# Tuning a nanobody against Hydrogenobaculum holo-[acyl-carrier-protein] synthase

The surface this nanobody covered on holo-[acyl-carrier-protein] synthase, from an unclassified Hydrogenobaculum, was mostly helical, with hydrophobic side chains set among charged ones and a short loop alongside. All structures and binding changes here came from computer modelling, not measurement.

Target sequence: MLGIDIIKNIRIAKALERFGYHFLNRVYTEYEINLCKMNVECLSGRFAAKEASIKAFSFLSIRRFSFRDFEVVKSKNGIPELRIKDAYINDFLKAQKLKPFISISHEKEFSVAVCYITKEERIC

Starting nanobody: QVQLVETGGGLVQAGGSLRLSCAASGRTSSINIMAWFRQAPGTEREFVALIFRRGNTFYADSVKGRFVISRDNDKNMAYLQMNSLKSEDTAIYYCGAQVGFDSSNLISASGYAYWGQGTQVTVSS

Backbone model:
């Protein structure tokens, strides 16, 4: 199950100018706001990752997902990782042996992200 | 071509208040963001507050609730009302400006192309 999204970073800058904290609070968790602060590239990458995650998770046909159902955290190695905020969805993924993965990339004016949901395999 | 001049710095007792002003001149219609940064001796310039042309504001955690940034677009002025001042607020305060959407980093000094000369704020205990 795969979702992808690409966004111009300036779209986030314009949203911050127009809507301020209303935009931030509607899209991002407190953790993400504190992590990115006002870095537009950081915010744009997470926006794209959340959009990609909404698209990927739509294949599960459980319910509609929104931006705040997902949280993009930084692992101890500095790699972005997807966290699902809903305990029921986490239990569903565990029962189905599914695991989501994300990746984020930046180039000049753009941020792109992918979300890939795959079966967990046994550790060799 | 934008020029910025800060005024309103001085000496104040802890718990007191000051109001800083930043006057912009030149091609001021292109200024999207006006911001305040500060620099204590031996440190980097630290973000304090910013304000967009449309009036939305963002603050550093260390000043949130105590400082208020505002702007008057008709007069090309930005203001920083500093309340409940502490000794750690002692610094040179700089006004910065960003034109258009030239930089994605709004809380780093590197994101601002135009600066004033700074005004000293000293908070005594």
């Amino acid at each position: 199950m795969l979702g992808i999204d690409i966004i111009k970073n300036i779209r986030i800058a314009k949203a911050l100018e127009r809507f301020g904290y209303h935009f931030l609070n509607r899209v991002y968790t407190e953790y993400e706001i504190n992590l990115c602060k006002m870095n537009v590239e950081c915010l744009s990458g997470r926006f794209a990752a959340k959009e990609a995650s909404i698209k990927a998770f739509s294949f599960l046909s459980i319910r509609r997902f929104s931006f705040r159902d997902f949280e993009v955290v930084k692992s101890k190695n500095g790699i972005p990782e997807l966290r699902i905020k809903d305990a029921y969805i986490n239990d569903f993924l565990k029962a189905q042996k599914l695991k989501p993965f994300i990746s984020i990339s930046h180039e000049k004016e753009f941020s792109v992200a992918v979300c890939y949901i795959t079966k967990e395999e046994r550790i060799c | 071509q934008v020029q910025l001049v800060e005024t309103g710095g001085g000496l104040v007792q802890a718990g007191g208040s000051l109001r800083l002003s930043c006057a912009a001149s030149g091609r001021t219609s292109s200024i999207n963001i006006m911001a305040w940064f500060r620099q204590a001796p031996g440190t980097e310039r630290e973000f304090v507050a910013l304000i967009f042309r449309r009036g939305n504001t963002f603050y550093a955690d260390s000043v949130k609730g105590r400082f208020v940034i505002s702007r008057d677009n008709d007069k090309n002025m930005a203001y920083l009302q500093m309340n409940s001042l502490k000794s750690e607020d002692t610094a040179i305060y700089y006004c910065g400006a960003q034109v258009g959407f030239d930089s994605s980093n709004l809380i780093s000094a590197s994101g601002y192309a135009y600066w004033g000369q700074g005004t000293q704020v000293t908070v005594s205990s």

Numbering is sequential along each chain, with no antibody scheme. In the starting model, the binder's CDR2 lay mainly against target Leu16 through Tyr21, with binder Phe58 also reaching target Leu24 and Met38. CDR3 covered the target's helical face from Ile10 to Glu17 and the stretch from Lys37 to Val40.

Each trial made replacements in the binder and was compared with the parent sequence, meaning the best design up to that point.

## 1. Phe52→Leu/Leu106→Phe/Ile107→Leu

Binder Phe52 rested against target Leu16 and Glu17, Leu106 against target Val40, and Ile107 against target Lys37 and Met38. Replacing all three was computed to be strongly unfavorable.

The model could not place the variant reliably. Keeping each position hydrophobic was evidently not enough, although this trial alone could not assign the loss to one replacement.

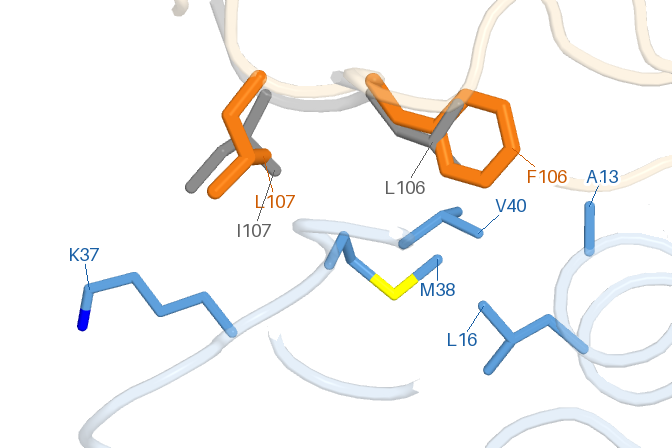
Leu106→Phe and Ile107→Leu near target Lys37, Met38 and Val40, with old side chains gray, new ones orange and target residues blue. Throughout, dashed lines are the polar contacts of just the one model drawn; the text goes by what most predictions agree on, which may be fewer bonds.

## 2. Leu106→Arg

Arginine replaced the CDR3 leucine that touched target Val40. The change was computed to be unfavorable, so the starting design remained the parent sequence.

No dependable binding geometry emerged. A plausible reason is that a charged group is costly to strip of water beside a nonpolar side chain like valine.

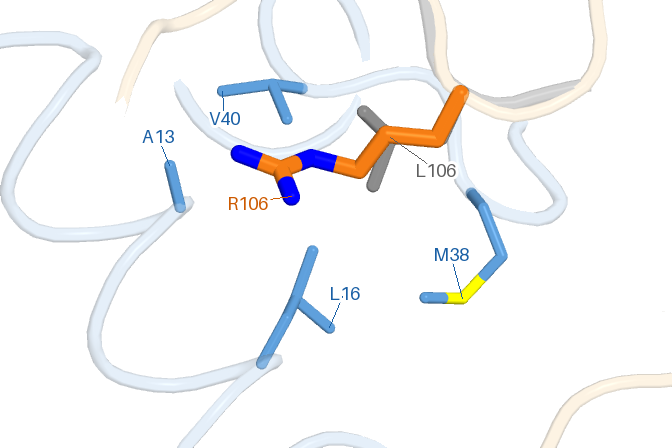
Leu106→Arg beside target Ala13, Leu16, Met38 and Val40.

## 3. Phe52→Ile/Tyr59→Asp/Phe101→Leu

Binder Phe52 contacted target Leu16 and Glu17, Tyr59 grazed target Tyr21, and Phe101 lay across target Ile10, Ala13, Lys14 and Glu17. Together, the replacements were computed to be highly unfavorable.

The complex became too uncertain to interpret. Removing three aromatic rings probably cost packing surface, but their separate contributions were unresolved.

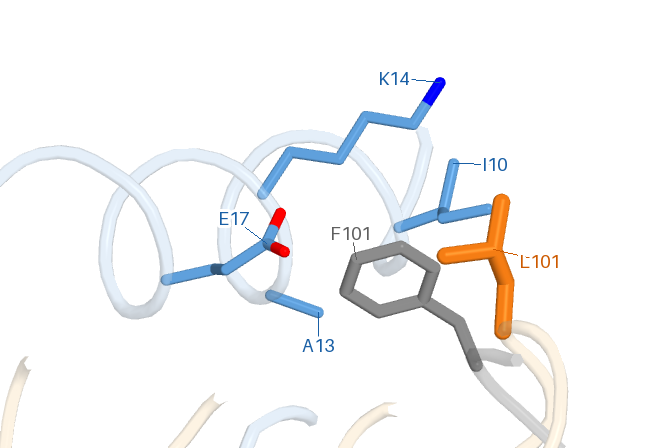
Phe101→Leu, overlaid on the parent's pose, with target Ile10, Ala13, Lys14 and Glu17.

## 4. Gly55→Asn/Leu106→Tyr/Ile107→Leu

Binder Gly55 had no consistent target contact, while Leu106 met target Val40 and Ile107 met target Lys37 and Met38. This combination was computed to be favorable and became the parent sequence.

Tyr106 reached target Met38 as well as Val40, and binder Phe52 also gained contact with that methionine. Leu107 kept the isoleucine's partners, and Asn55 still made no lasting contact. Fuller packing around the methionine may explain the gain, though none of the replacements was isolated.

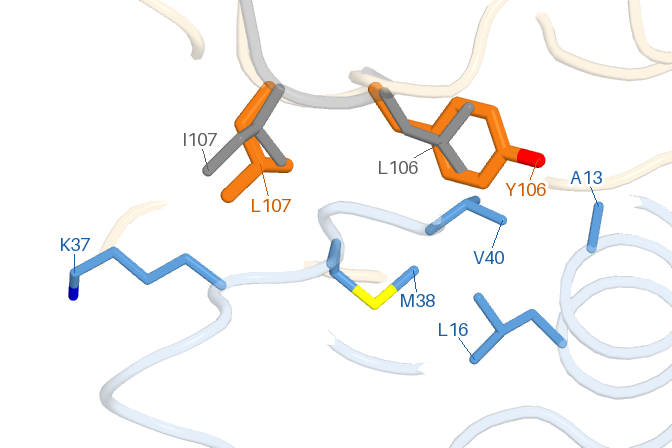
Leu106→Tyr and Ile107→Leu near target Lys37, Met38 and Val40.

## 5. Phe101→Leu

The ring of binder Phe101 spanned target Ile10, Ala13, Lys14 and Glu17, on successive turns of a helix. Leucine in its place was computed to be unfavorable.

Leu101 lost target Ile10 while keeping the others, and binder Tyr106 lost target Met38. The smaller side chain seemed unable to cover the whole helical face.

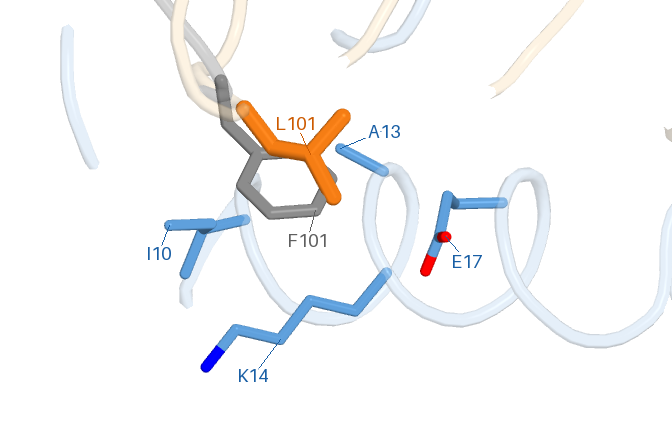
Phe101→Leu against target Ile10, Ala13, Lys14 and Glu17.

## 6. Phe101→Met

The same helix-spanning phenylalanine was exchanged for flexible methionine. This replacement was computed to be unfavorable, and Phe101 stayed.

Met101 reached target Ile10, Ala13 and Lys14 but missed Glu17. Leucine and methionine thus gave up opposite ends of the patch, suggesting that a broad, flat ring was better able to cover both.

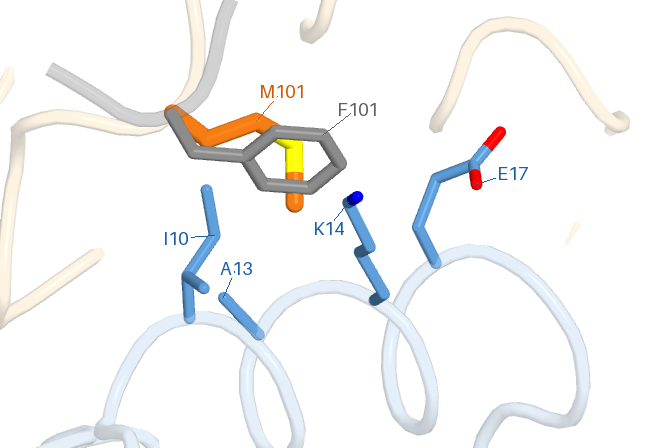
Phe101→Met against target Ile10, Ala13, Lys14 and Glu17.

## 7. Phe52→Leu

Binder Phe52 now bridged target Leu16 and Glu17 on the helix and Met38 on the loop. On its own, leucine here was computed to be strongly unfavorable.

The model found no trustworthy placement for the binder. The ring probably filled space between helix and loop that a smaller, branched side chain could not. That would also fit trials 1 and 3, both of which removed it.

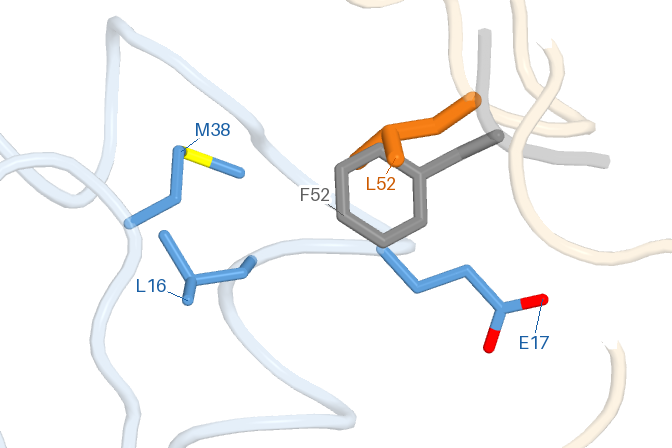
Phe52→Leu with target Leu16, Glu17 and Met38.

## 8. Arg54→Gly/Ser104→Arg/Tyr106→Leu

Binder Arg54 lay along target Glu17 and Arg18, forming a salt bridge with the first while near the like charge of the second. Ser104 touched target Val40 and shared a backbone hydrogen bond with it, and Tyr106 covered target Met38 and Val40. The triple replacement was computed to be very unfavorable.

No new contacts could be assigned with confidence. Losing the salt bridge, crowding position 104 and shrinking position 106 could each have contributed.

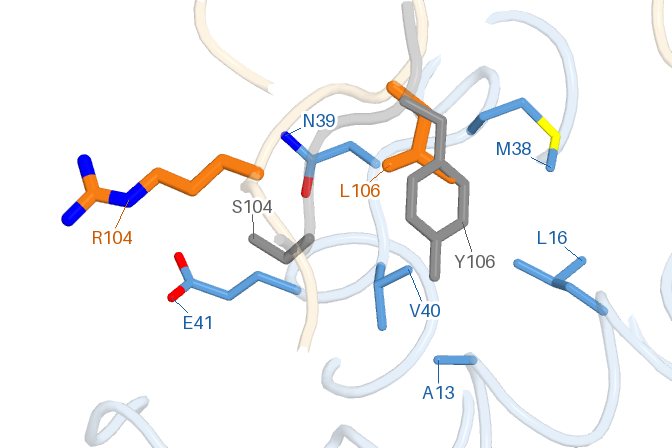
Ser104→Arg and Tyr106→Leu near target Met38, Asn39, Val40 and Glu41.

## 9. Leu107→Gln

Polar glutamine replaced binder Leu107, which sat against target Lys37 and Met38. The result was computed to be favorable, and Gln107 joined the parent sequence.

Glutamine kept both contacts. Elsewhere, binder Arg54 gained a backbone hydrogen bond to target Glu17, and binder Ser103 a hydrogen bond to target Asn9. A site beside a lysine may suit a side chain that packs with its stem and offers a polar tip to water, though the local contacts did not explain the distant bonds.

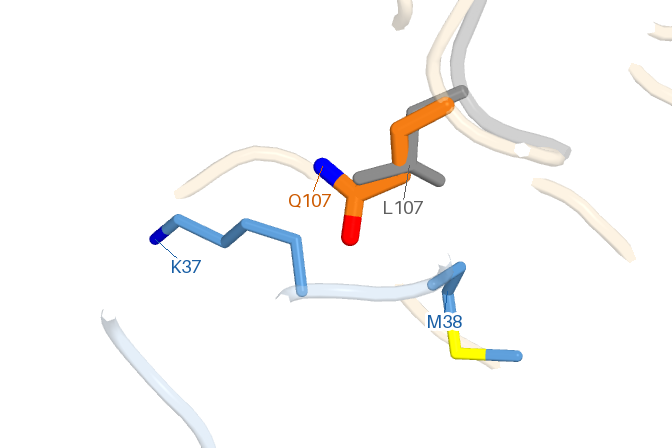
Leu107→Gln beside target Lys37 and Met38.

## 10. Arg53→Leu/Arg54→Glu/Phe101→Met

Binder Arg53 only brushed target Glu17. Arg54 held that glutamate through a salt bridge and a backbone hydrogen bond and also touched target Arg18, while Phe101 covered its helical patch. The set was computed to be unfavorable by a wide margin.

The binder's position was left uncertain. Glu54 would be expected to repel target Glu17, and Met101 had already been unfavorable alone, so several penalties may have combined.

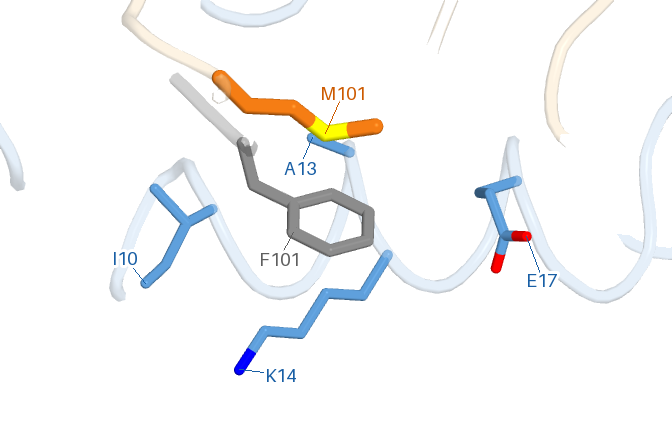
Phe101→Met, overlaid on the parent's pose, with target Ile10, Ala13, Lys14 and Glu17.

## 11. Asp102→Thr

Binder Asp102 made only glancing contact with target Ile10, Ala13 and Val40. Threonine there was computed to be favorable and was carried forward.

Thr102 touched the same residues just as lightly, so contacts did not explain the gain. One possibility is that a neutral side chain was easier than a carboxylate to accommodate beside these nonpolar residues.

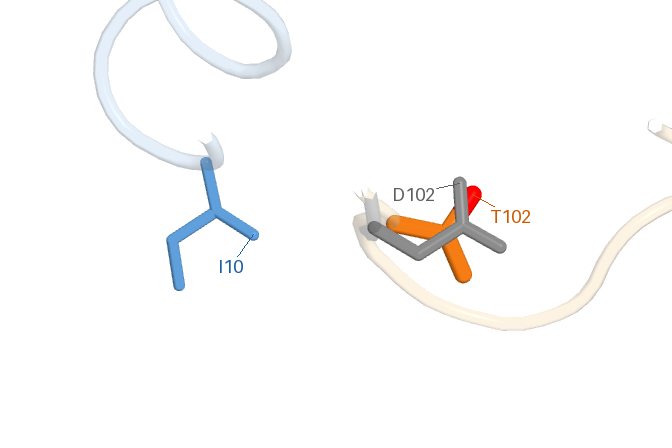
Asp102→Thr near target Ile10.

## 12. Ser104→Tyr

Tyrosine replaced binder Ser104, whose backbone was hydrogen-bonded to that of target Val40. The larger residue was computed to be unfavorable.

Tyr104 kept that bond, added one to the backbone of target Ile10, and contacted target Asn9, Ile10, Ala13 and Val40. However, binder Ser103 lost its bond and packing with target Asn9, and binder Leu50 lost target Met38. The ring apparently made its contacts at the expense of the surrounding fit.

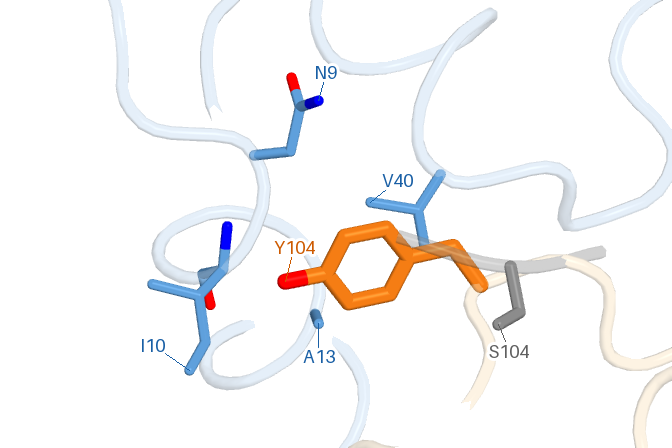
Ser104→Tyr with target Asn9, Ile10, Ala13 and Val40.

## 13. Asn56→Gln

Binder Asn56 formed hydrogen bonds to the backbone of target Glu17 and Arg18 and rested on Gly20. Lengthening it to glutamine was computed to be roughly neutral, and the parent sequence kept asparagine.

Gln56 touched target Glu17 through Gly20 but bonded only to the Arg18 backbone, and binder Arg54 lost its backbone bond to target Glu17. Broader packing may have offset the lost hydrogen bonds.

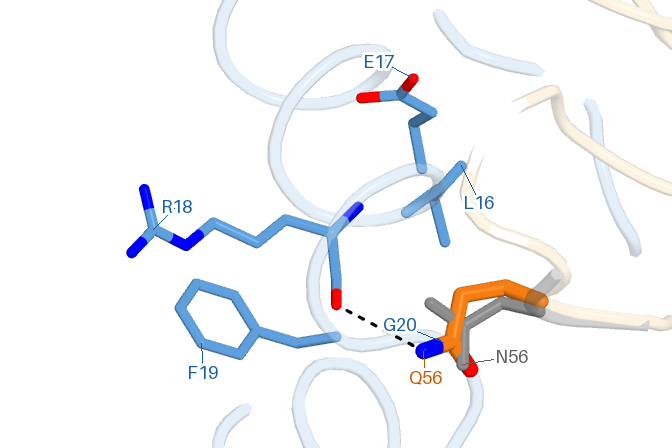
Asn56→Gln along target Leu16 through Gly20.

## 14. Asn56→Asp

The same asparagine, bonded to the target backbone at Glu17 and Arg18, became the similarly shaped aspartate. This was computed to be strongly unfavorable.

No reliable complex was predicted. Asparagine and glutamine can donate hydrogen bonds to backbone carbonyls, whereas charged aspartate cannot. It would probably have faced those oxygens with a negative charge instead.

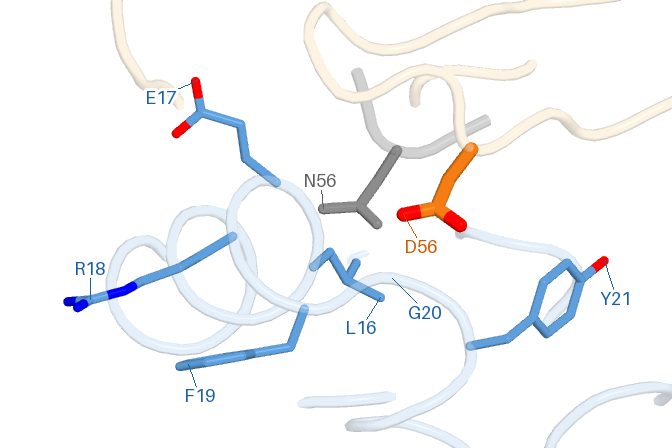
Asn56→Asp along target Leu16 through Tyr21.

## 15. Tyr106→Lys

Binder Tyr106 lay against target Met38 and Val40 and by now shared a backbone hydrogen bond with the methionine. Lysine at this position was computed to be highly unfavorable.

Lys106 kept both interactions with target Met38 but lost Val40, which binder Ser103 picked up. Binder Leu50 lost target Met38, Phe101 lost target Ala13, and Arg54 lost its backbone bond to target Glu17. Together with arginine in trial 2, this suggested a hydrophobic site poorly suited to positive charge.

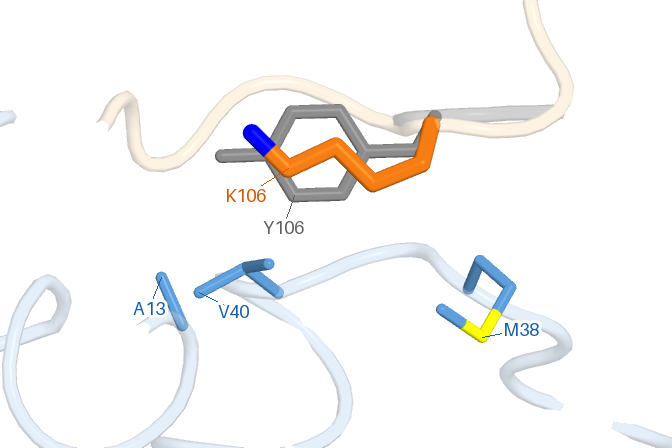
Tyr106→Lys beside target Ala13, Met38 and Val40.

## 16. Arg54→Tyr/Asn56→His/Thr102→Ile

Binder Arg54 and Asn56 both engaged target Glu17 and Arg18, while Thr102 skimmed target Ile10, Ala13 and Val40. Changing the three together was computed to be unfavorable.

Tyr54 kept the packing and hydrogen-bonded to target Arg18, but lacked the salt bridge and backbone bond to Glu17. His56 touched target Phe19 and Gly20 and bonded only to the Arg18 backbone. Ile102 had no stable contact, and binder Leu50 lost target Met38. A poorer hold on target Glu17 was a plausible cause, though the effects could not be separated.

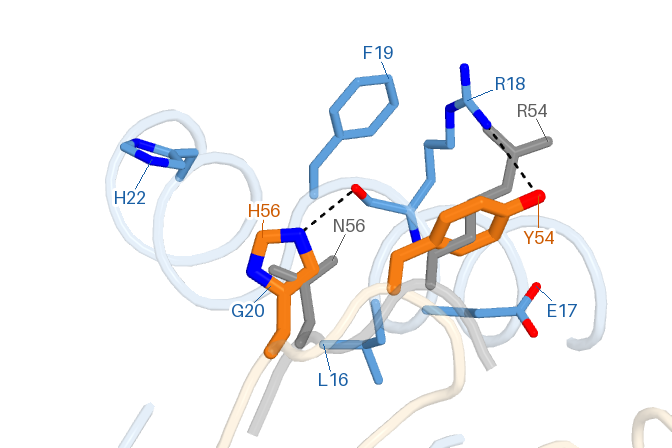
Arg54→Tyr and Asn56→His near target Glu17, Arg18, Phe19 and Gly20.

## 17. Arg53→Asp

Aspartate replaced binder Arg53, which had only marginal contact with target Glu17. The charge reversal was computed to be unfavorable and was not kept.

Asp53 placed a negative charge near that glutamate. Repulsion was the likely cost, since charges can interact without close packing.

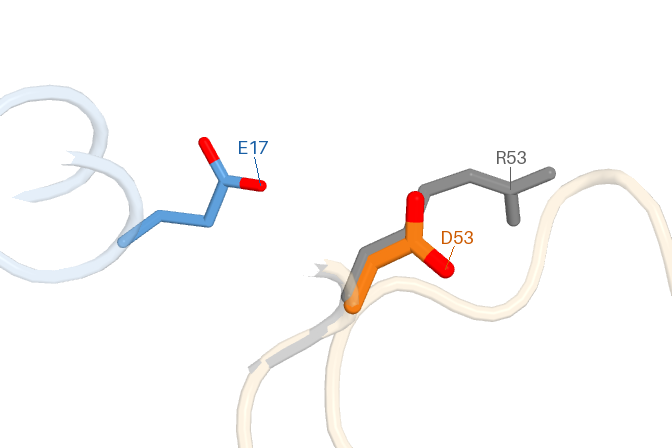
Arg53→Asp near target Glu17.

## The resulting design

The best design was the one from trial 11, carrying Gly55→Asn/Asp102→Thr/Leu106→Tyr/Ile107→Gln. Relative to the start, it was computed to be strongly favorable, and its interface was predicted with confidence.

Final sequence: QVQLVETGGGLVQAGGSLRLSCAASGRTSSINIMAWFRQAPGTEREFVALIFRRNNTFYADSVKGRFVISRDNDKNMAYLQMNSLKSEDTAIYYCGAQVGFTSSNYQSASGYAYWGQGTQVTVSS

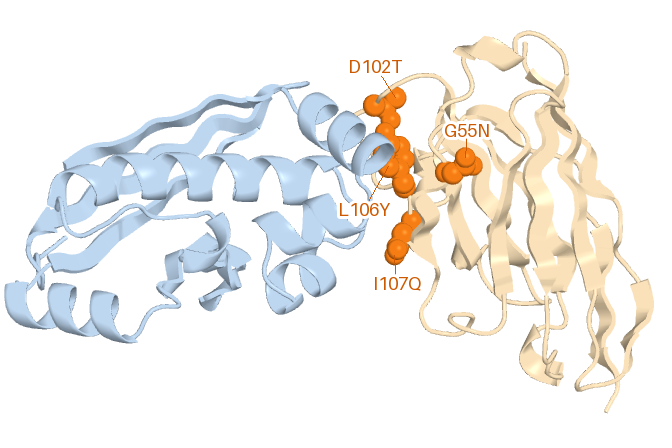
The whole final complex, with the target pale blue, the binder pale orange and side chains that differ from the start as orange spheres.

## What this target wants from a binder

The predictions favored aromatic side chains at the core of the interface: binder Phe52 between target Leu16, Glu17 and Met38, Phe101 across the helical face, and Tyr106 over target Met38 and Val40. Binder Phe58 also packed broadly, and framework Asp61 formed a salt bridge with target Lys37, but neither was varied.

Around target Glu17, the predictions favored an amide at binder position 56 and arginines at 53 and 54, although Arg54 was only replaced in combinations. In CDR3, they preferred threonine to aspartate at 102, serine to tyrosine at 104, and glutamine to leucine at 107, with binder residues 104 and 106 bonded backbone to backbone with target Val40 and Met38.

The binder changes that the predictions argued against were aliphatic replacements for Phe52 or Phe101, positive charge at 106, negative charge at 53 or 56, and bulk at 104, where added contacts came with losses elsewhere.